# Side-chain swaps in a nanobody against a thioredoxin-like protein

The starting design was a nanobody (VHH) modelled against a thioredoxin-like fold domain-containing protein from Candidatus Altarchaeales. Its CDR3 ran along the target's loops, while its framework rested against a helix.

Target sequence: MVKLVLYTGTNCPKCPAAHGVVEEVANELGLVNGKDYVVKNIDDEEVMIEALQNQVASTPAIVINNEVAFIGDVPSKEELLKKLK

Starting nanobody: QVQLQESGGGLVQPGGSLRLSCAASGFRIYYAKMYWVRQAPEKGLEWVSTIEVGSGETYYKDSVKGRFTVSRDNAKNTLYLQMNSLKPEDAAQYYCAAITPGRDHEYLYRGQGTQVTVSS

Numbering is sequential along each chain, not an antibody scheme, and residues belong to the nanobody unless marked as the target's. Tyr35, Val37, Leu45 and Trp47 covered the target helix from Glu45 to Gln53. Lys33 formed a salt bridge with target Asp43, Thr50 hydrogen-bonded to target Glu45, and Ile99 leaned on target Ile42. In CDR3, Asp104, Glu106 and Leu108 paired backbone to backbone with target Lys14, Thr59 and Ala57, respectively.

Every structure and outcome here reflects a prediction model's view of the interface, not a lab measurement.

## Glutamate in place of Asp104, serine in place of His105

This design was predicted to bind far better than the start, and both swaps were carried forward. Glu104 met target Lys14 as aspartate had. Where His105 had rested against target Thr59, serine hydrogen-bonded to its backbone. A small polar group may suit that loop, though neither swap was tested alone.

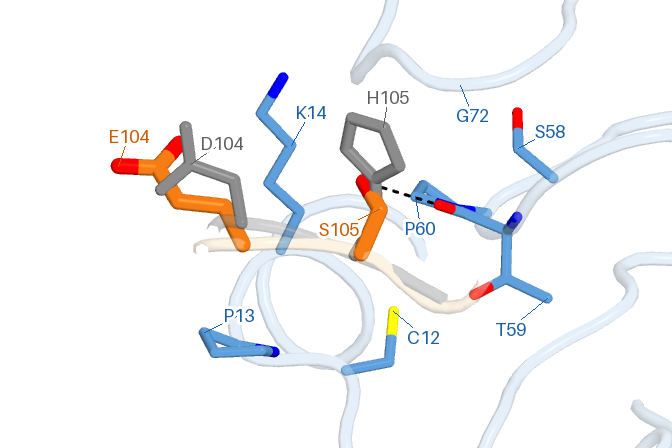
Ser105 and Glu104 near target Lys14 and Thr59, with old side chains gray, new ones orange and target residues blue. Each close-up shows one of several predicted models, with close polar atoms joined by dashes; the discussion ignores those that don't recur across predictions.

## Histidine in place of Ile99, tyrosine of Arg103, lysine of Glu104, tyrosine of Leu108

Predicted affinity decreased sharply from the best design so far. The nanobody could not be placed reliably, so its new contacts are unknown. Leu108 had nestled among target Met48, Ala51 and Leu52, a nonpolar patch that may not accommodate tyrosine.

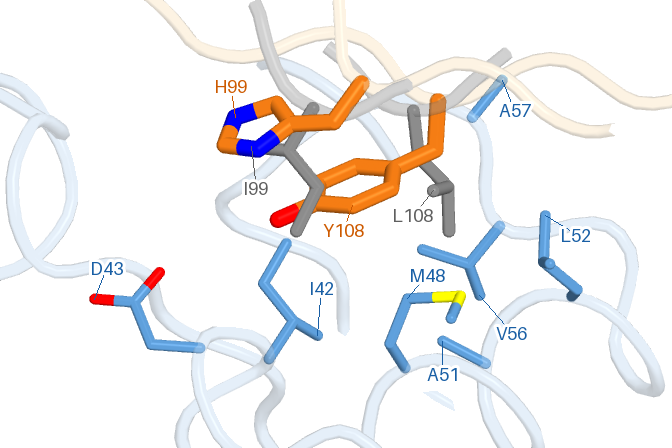
Tyr108 and His99 with target Ile42, Met48 and Leu52.

## Phenylalanine in place of both Tyr107 and Leu108

The pair underperformed badly in silico. Phe107 still lay against target Ser58. Phe108 kept its backbone bond and reached target Ile42, Val56, Ala57 and Thr59 but left Met48, while Tyr35 lost touch with target Glu45. Touching more residues need not mean fitting better: the ring may have disturbed the seating of the helix.

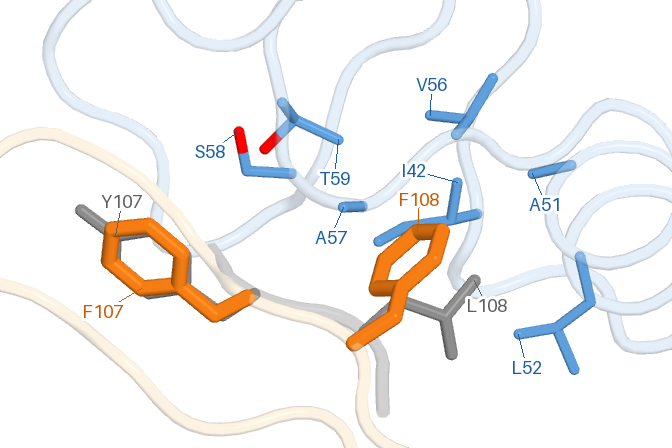
Phe108 and Phe107 with target Ile42, Leu52 and Ser58.

## Threonine in place of Glu106, tyrosine in place of Leu108

This design was far inferior by the score, and no dependable binding arrangement emerged. Glu106 had hydrogen-bonded to the backbone of target Thr10 and Asn11. Threonine is probably too short to do the same, but Tyr108 could equally be responsible.

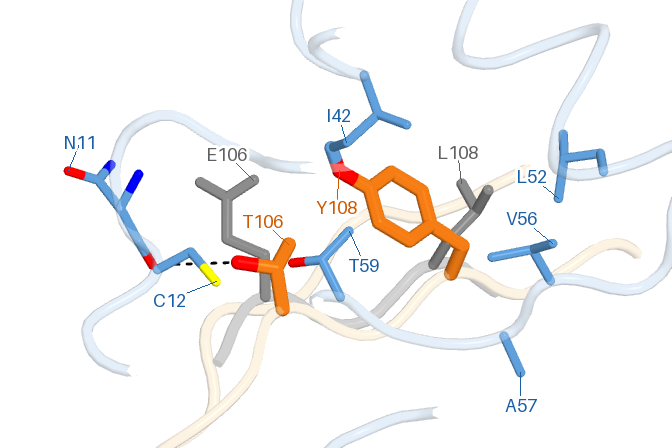
Thr106 and Tyr108 with target Asn11, Leu52 and Thr59.

## Asparagine in place of Tyr35, Ile99 and Arg103, methionine in place of Ser105

The modelled interface deteriorated greatly. Met105 traded serine's hydrogen bond for packing against target Thr59 and Gly72, while Asn99 made the opposite trade at target Ile42. Asn35 retained only target Met48, Thr50 lost its bond to target Glu45, and Leu108 slipped off target Ala51. Polarity may have been misplaced at 99 and 105.

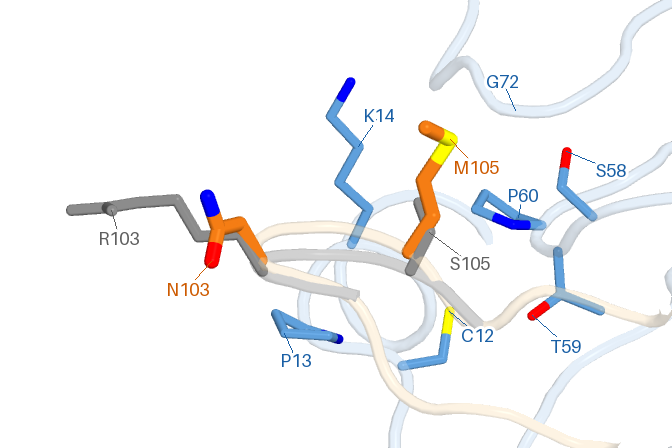
Met105 and Asn103 with target Pro13, Thr59 and Gly72.

## Threonine in place of Ser55, aspartate of Glu104, histidine of Ser105 and Tyr107

Binding was predicted to be far worse. Thr55 had no stable contact, and Asp104 and His107 kept their predecessors' partners. The visible loss was the hydrogen bond to target Thr59, which His105 merely brushed, again suggesting that this bond mattered.

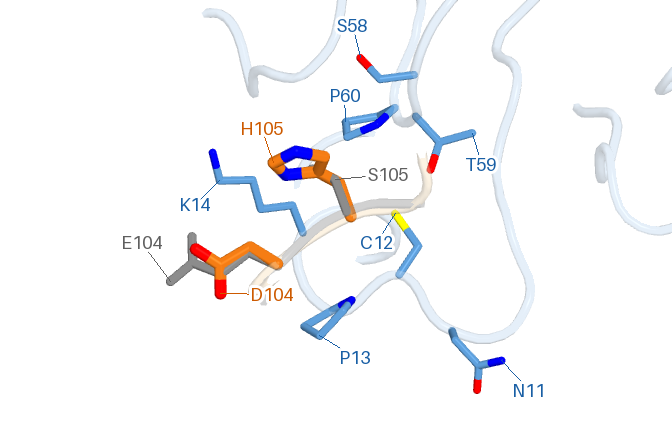
His105 and Asp104 with target Pro13, Lys14 and Thr59.

## Asparagine in place of Lys33, tyrosine of Thr50 and Leu108, threonine of Arg103

Predicted affinity decreased steeply, and the complex was too uncertain to read. The swaps removed side chains that had bonded to target Asp43 and Glu45, but Tyr108 had accompanied such uncertainty before, so the cause cannot be assigned.

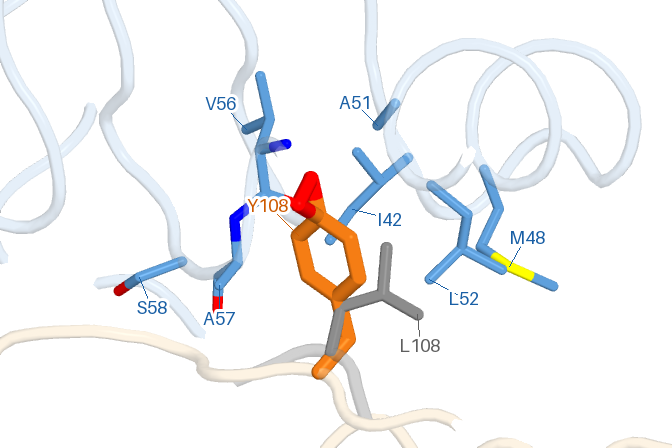
Tyr108 with target Met48, Ala51 and Leu52.

## Arginine in place of Thr50, tryptophan in place of Tyr107

This design underperformed the best design so far in silico. Arg50 replaced a hydrogen bond to target Glu45 with a salt bridge, while Tyr35 lost its contact there. Trp107 stayed against target Ser58, to which the Glu106 backbone gained a bond. Surface salt bridges often yield little because both charges must shed water, which may apply here.

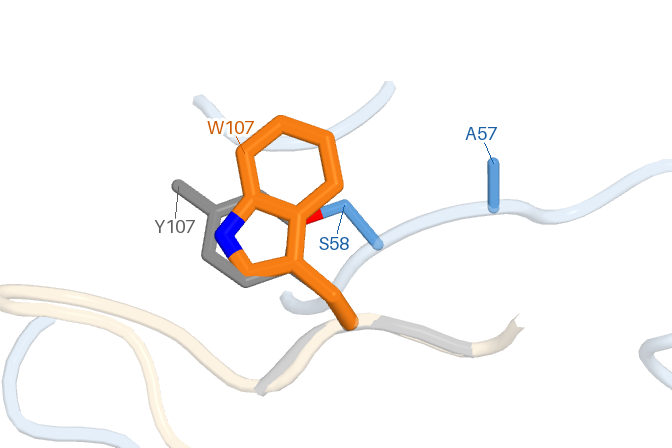
Trp107 with target Ala57 and Ser58.

## Histidine in place of Lys33, serine in place of Glu106

By the score, the result was far inferior. His33 lost lysine's hold on target Asp43. Ser106 kept its bonds to target Asn11 and Thr59, but gave up the bond to Thr10 and the packing against that target loop. Both positions plausibly need reach.

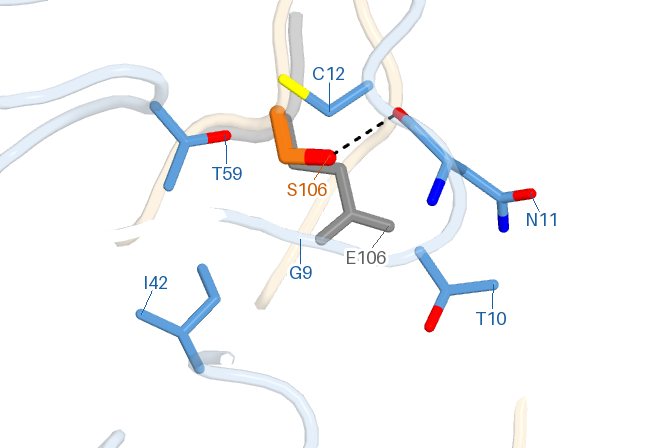
Ser106 with target Gly9, Thr10, Asn11 and Thr59.

## Lysine in place of Thr50, tyrosine in place of Glu104

Predicted affinity was essentially unchanged, and neither swap was kept. Lys50 formed a salt bridge with target Glu45, perhaps offset by Tyr35 leaving that residue and Lys33 losing its bond to the backbone of target Asp43. Tyr104 preserved both packing and backbone pairing with target Lys14, suggesting that an acid is optional there.

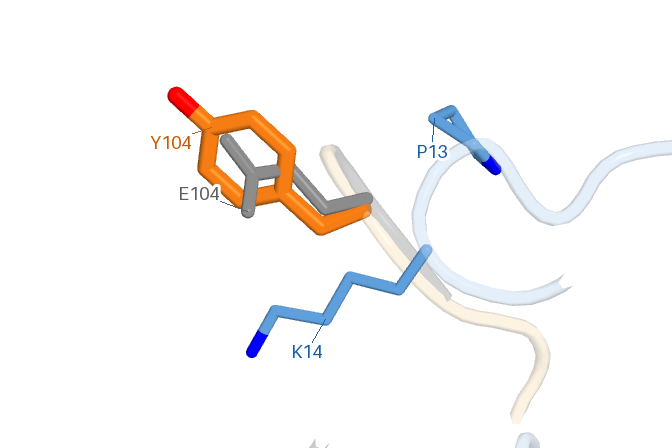
Tyr104 with target Pro13 and Lys14.

## Threonine in place of Tyr35 and Arg103, leucine of Ile99, aspartate of Ser105

Here the modelled interface deteriorated severely. Asp105 only grazed target Thr59, possibly because a carboxylate cannot donate a hydrogen bond as serine can. Thr35 kept only target Met48, Leu99 added target Asp43, and Leu45 left target Ile49. Target Glu45 gained a salt bridge with Lys33 but also sat near the nanobody's like-charged Glu52.

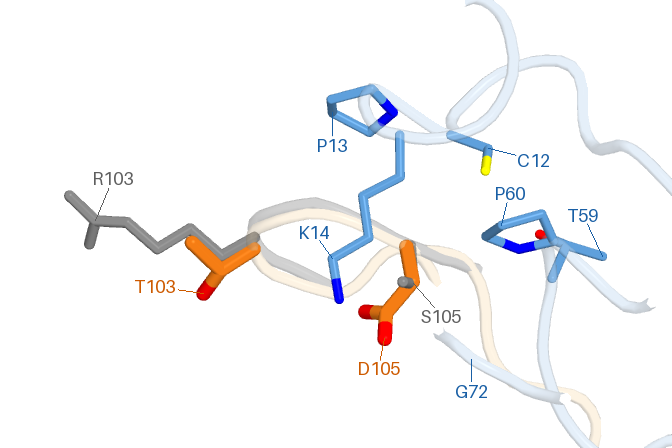
Asp105 and Thr103 with target Pro13, Thr59 and Gly72.

## Serine in place of Gly102, aspartate of Glu104, glutamine of Glu106, leucine of Tyr107

The design was predicted to bind worse. Ser102 made no lasting contact, Asp104 formed a salt bridge with target Lys14, Gln106 kept and extended glutamate's contacts, and Leu107 still met target Ser58. Ser105 lost its bond to target Thr59, which may have outweighed the additions.

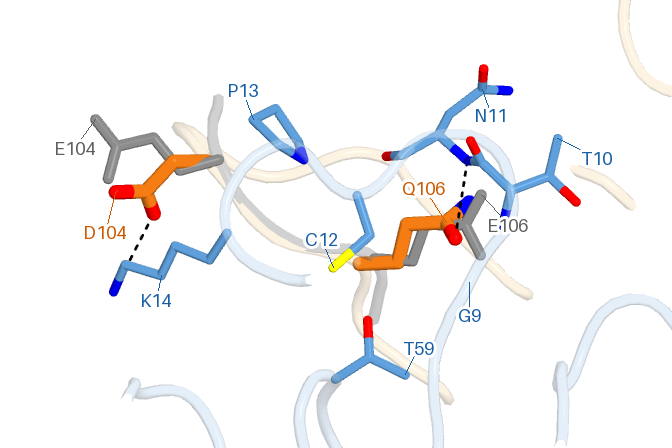
Gln106 and Asp104 with target Asn11, Lys14 and Thr59.

## Phenylalanine in place of Tyr35, tyrosine in place of Leu108

In silico, this pair underperformed by a wide margin, giving no trustworthy placement. Phe35 removed only a hydroxyl, whereas Tyr108 put a large, polar-tipped ring where leucine had fitted against the target helix. Given the earlier designs, Tyr108 is the likelier cause.

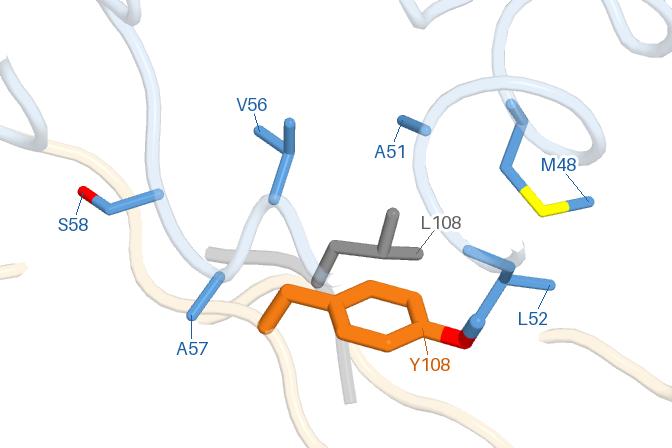
Tyr108 with target Met48, Leu52 and Ala57.

## Asparagine in place of Tyr35 and Ser105, alanine of Val53, valine of Thr100

Predicted affinity increased, and this became the best design so far, with all four swaps carried forward. Asn105 kept the bond to target Thr59 and also reached the backbone of target Gly72. Asn35 touched target Met48, now joined by Ile99, although positions 35 and 50 both let go of target Glu45. Ala53 and Val100 had no persistent contacts. An amide bridging the target's loops is an attractive explanation, but it was not isolated.

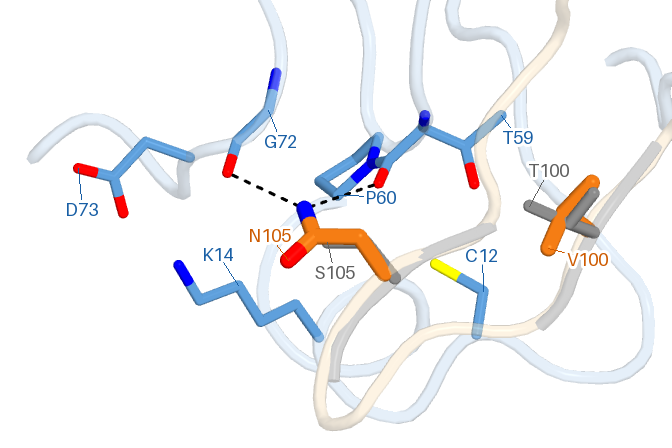
Asn105 and Val100 with target Thr59, Pro60 and Gly72.

## Serine in place of Asn35, leucine of Pro101, phenylalanine of Arg103, arginine of Leu108

Against the new best design so far, this one was far inferior by the score, and its position on the target was unresolved. Pro101 and Arg103 had only skimmed the target, whereas Asn35 and Leu108 had touched target Met48. Burying arginine's charge in that nonpolar patch would probably be costly.

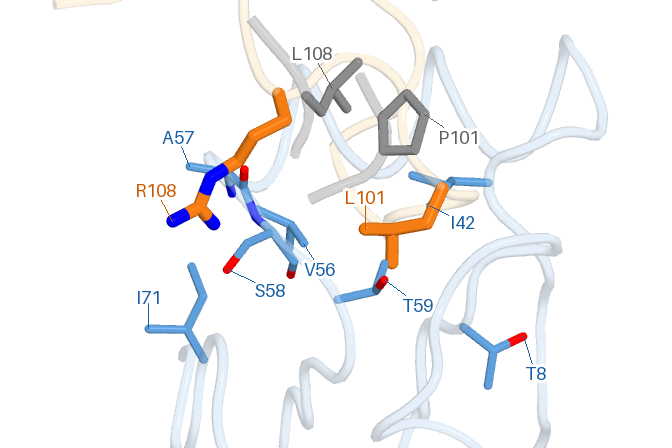
Arg108 and Leu101, laid onto the earlier design's pose, with target Ile42, Val56 and Thr59.

## Lysine in place of Tyr107, valine in place of Leu108

The modelled interface deteriorated. Val108 held target Leu52 and Ala57 but lost Met48 and Ala51, presumably for lack of length. Lys107 scarcely met target Ser58. Asn105 and the Glu106 backbone gained bonds to that serine, while Asn105 lost target Gly72.

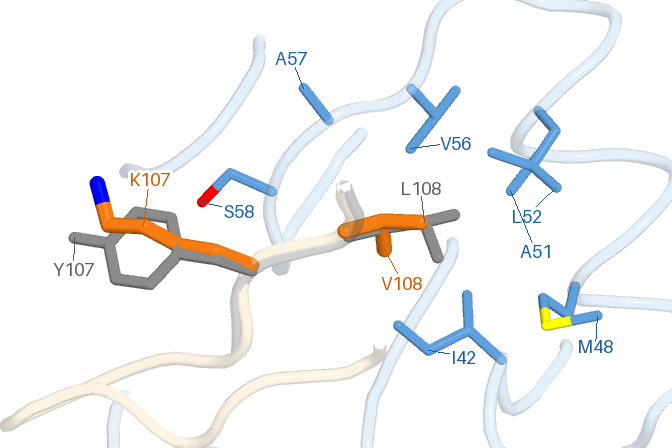
Val108 and Lys107 with target Met48, Leu52 and Ser58.

## Aspartate in place of Glu104, glycine in place of Asn105

The design was predicted to bind about as well, and the swaps were not kept. Asp104 stayed on target Lys14, without the salt bridge Glu104 made in the best design so far. Gly105 lost the bonds to target Thr59 and Gly72, while Leu108 added packing against target Ala57. The contacts do not explain the tie, which cautions against treating the bonds at 105 as essential.

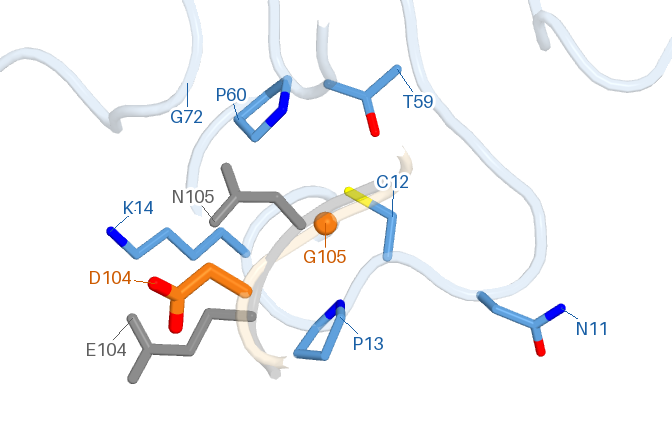
Gly105 and Asp104 with target Lys14, Thr59 and Gly72.

## The overall best design

The best design carried Asn35, Ala53, Val100, Glu104 and Asn105. It was predicted to bind far better than the start, with a confidently modelled interface, although Glu106 lay near the like-charged target Asp43.

Final nanobody: QVQLQESGGGLVQPGGSLRLSCAASGFRIYYAKMNWVRQAPEKGLEWVSTIEAGSGETYYKDSVKGRFTVSRDNAKNTLYLQMNSLKPEDAAQYYCAAIVPGRENEYLYRGQGTQVTVSS

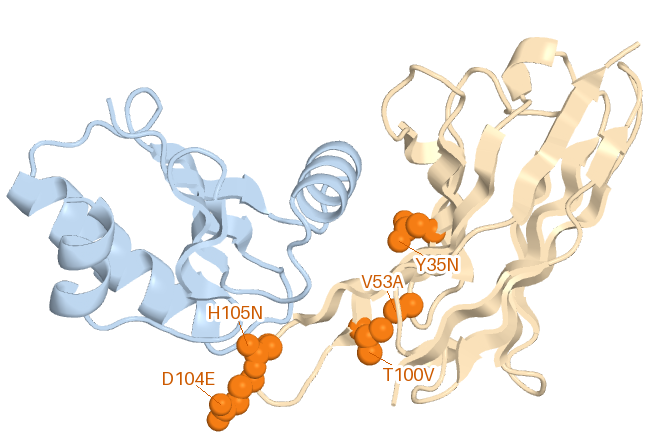
The whole final complex, with the target pale blue, the nanobody pale orange and side chains that differ from the start as orange spheres.

## What this target wants

The predictions favor a CDR3 that pairs its backbone with target Lys14, Thr59 and Ala57. They favor leucine at 108 against the target helix, supported by nonpolar Val37, Leu45, Trp47 and Ile99. A long polar side chain at 106, glutamate in the best design, suits the target loop around Asn11, and Lys33 suits target Asp43. At 105 they lean toward small, neutral residues such as asparagine, serine or glycine. Position 104 appears permissive, and 35 need not be aromatic.

They disfavor aromatic, charged or shorter replacements for Leu108, short side chains at 106, and bulky or acidic ones at 105. No design replacing Tyr107 or adding a salt bridge to target Glu45 came out ahead. Because swaps always came in groups, these preferences remain inferences.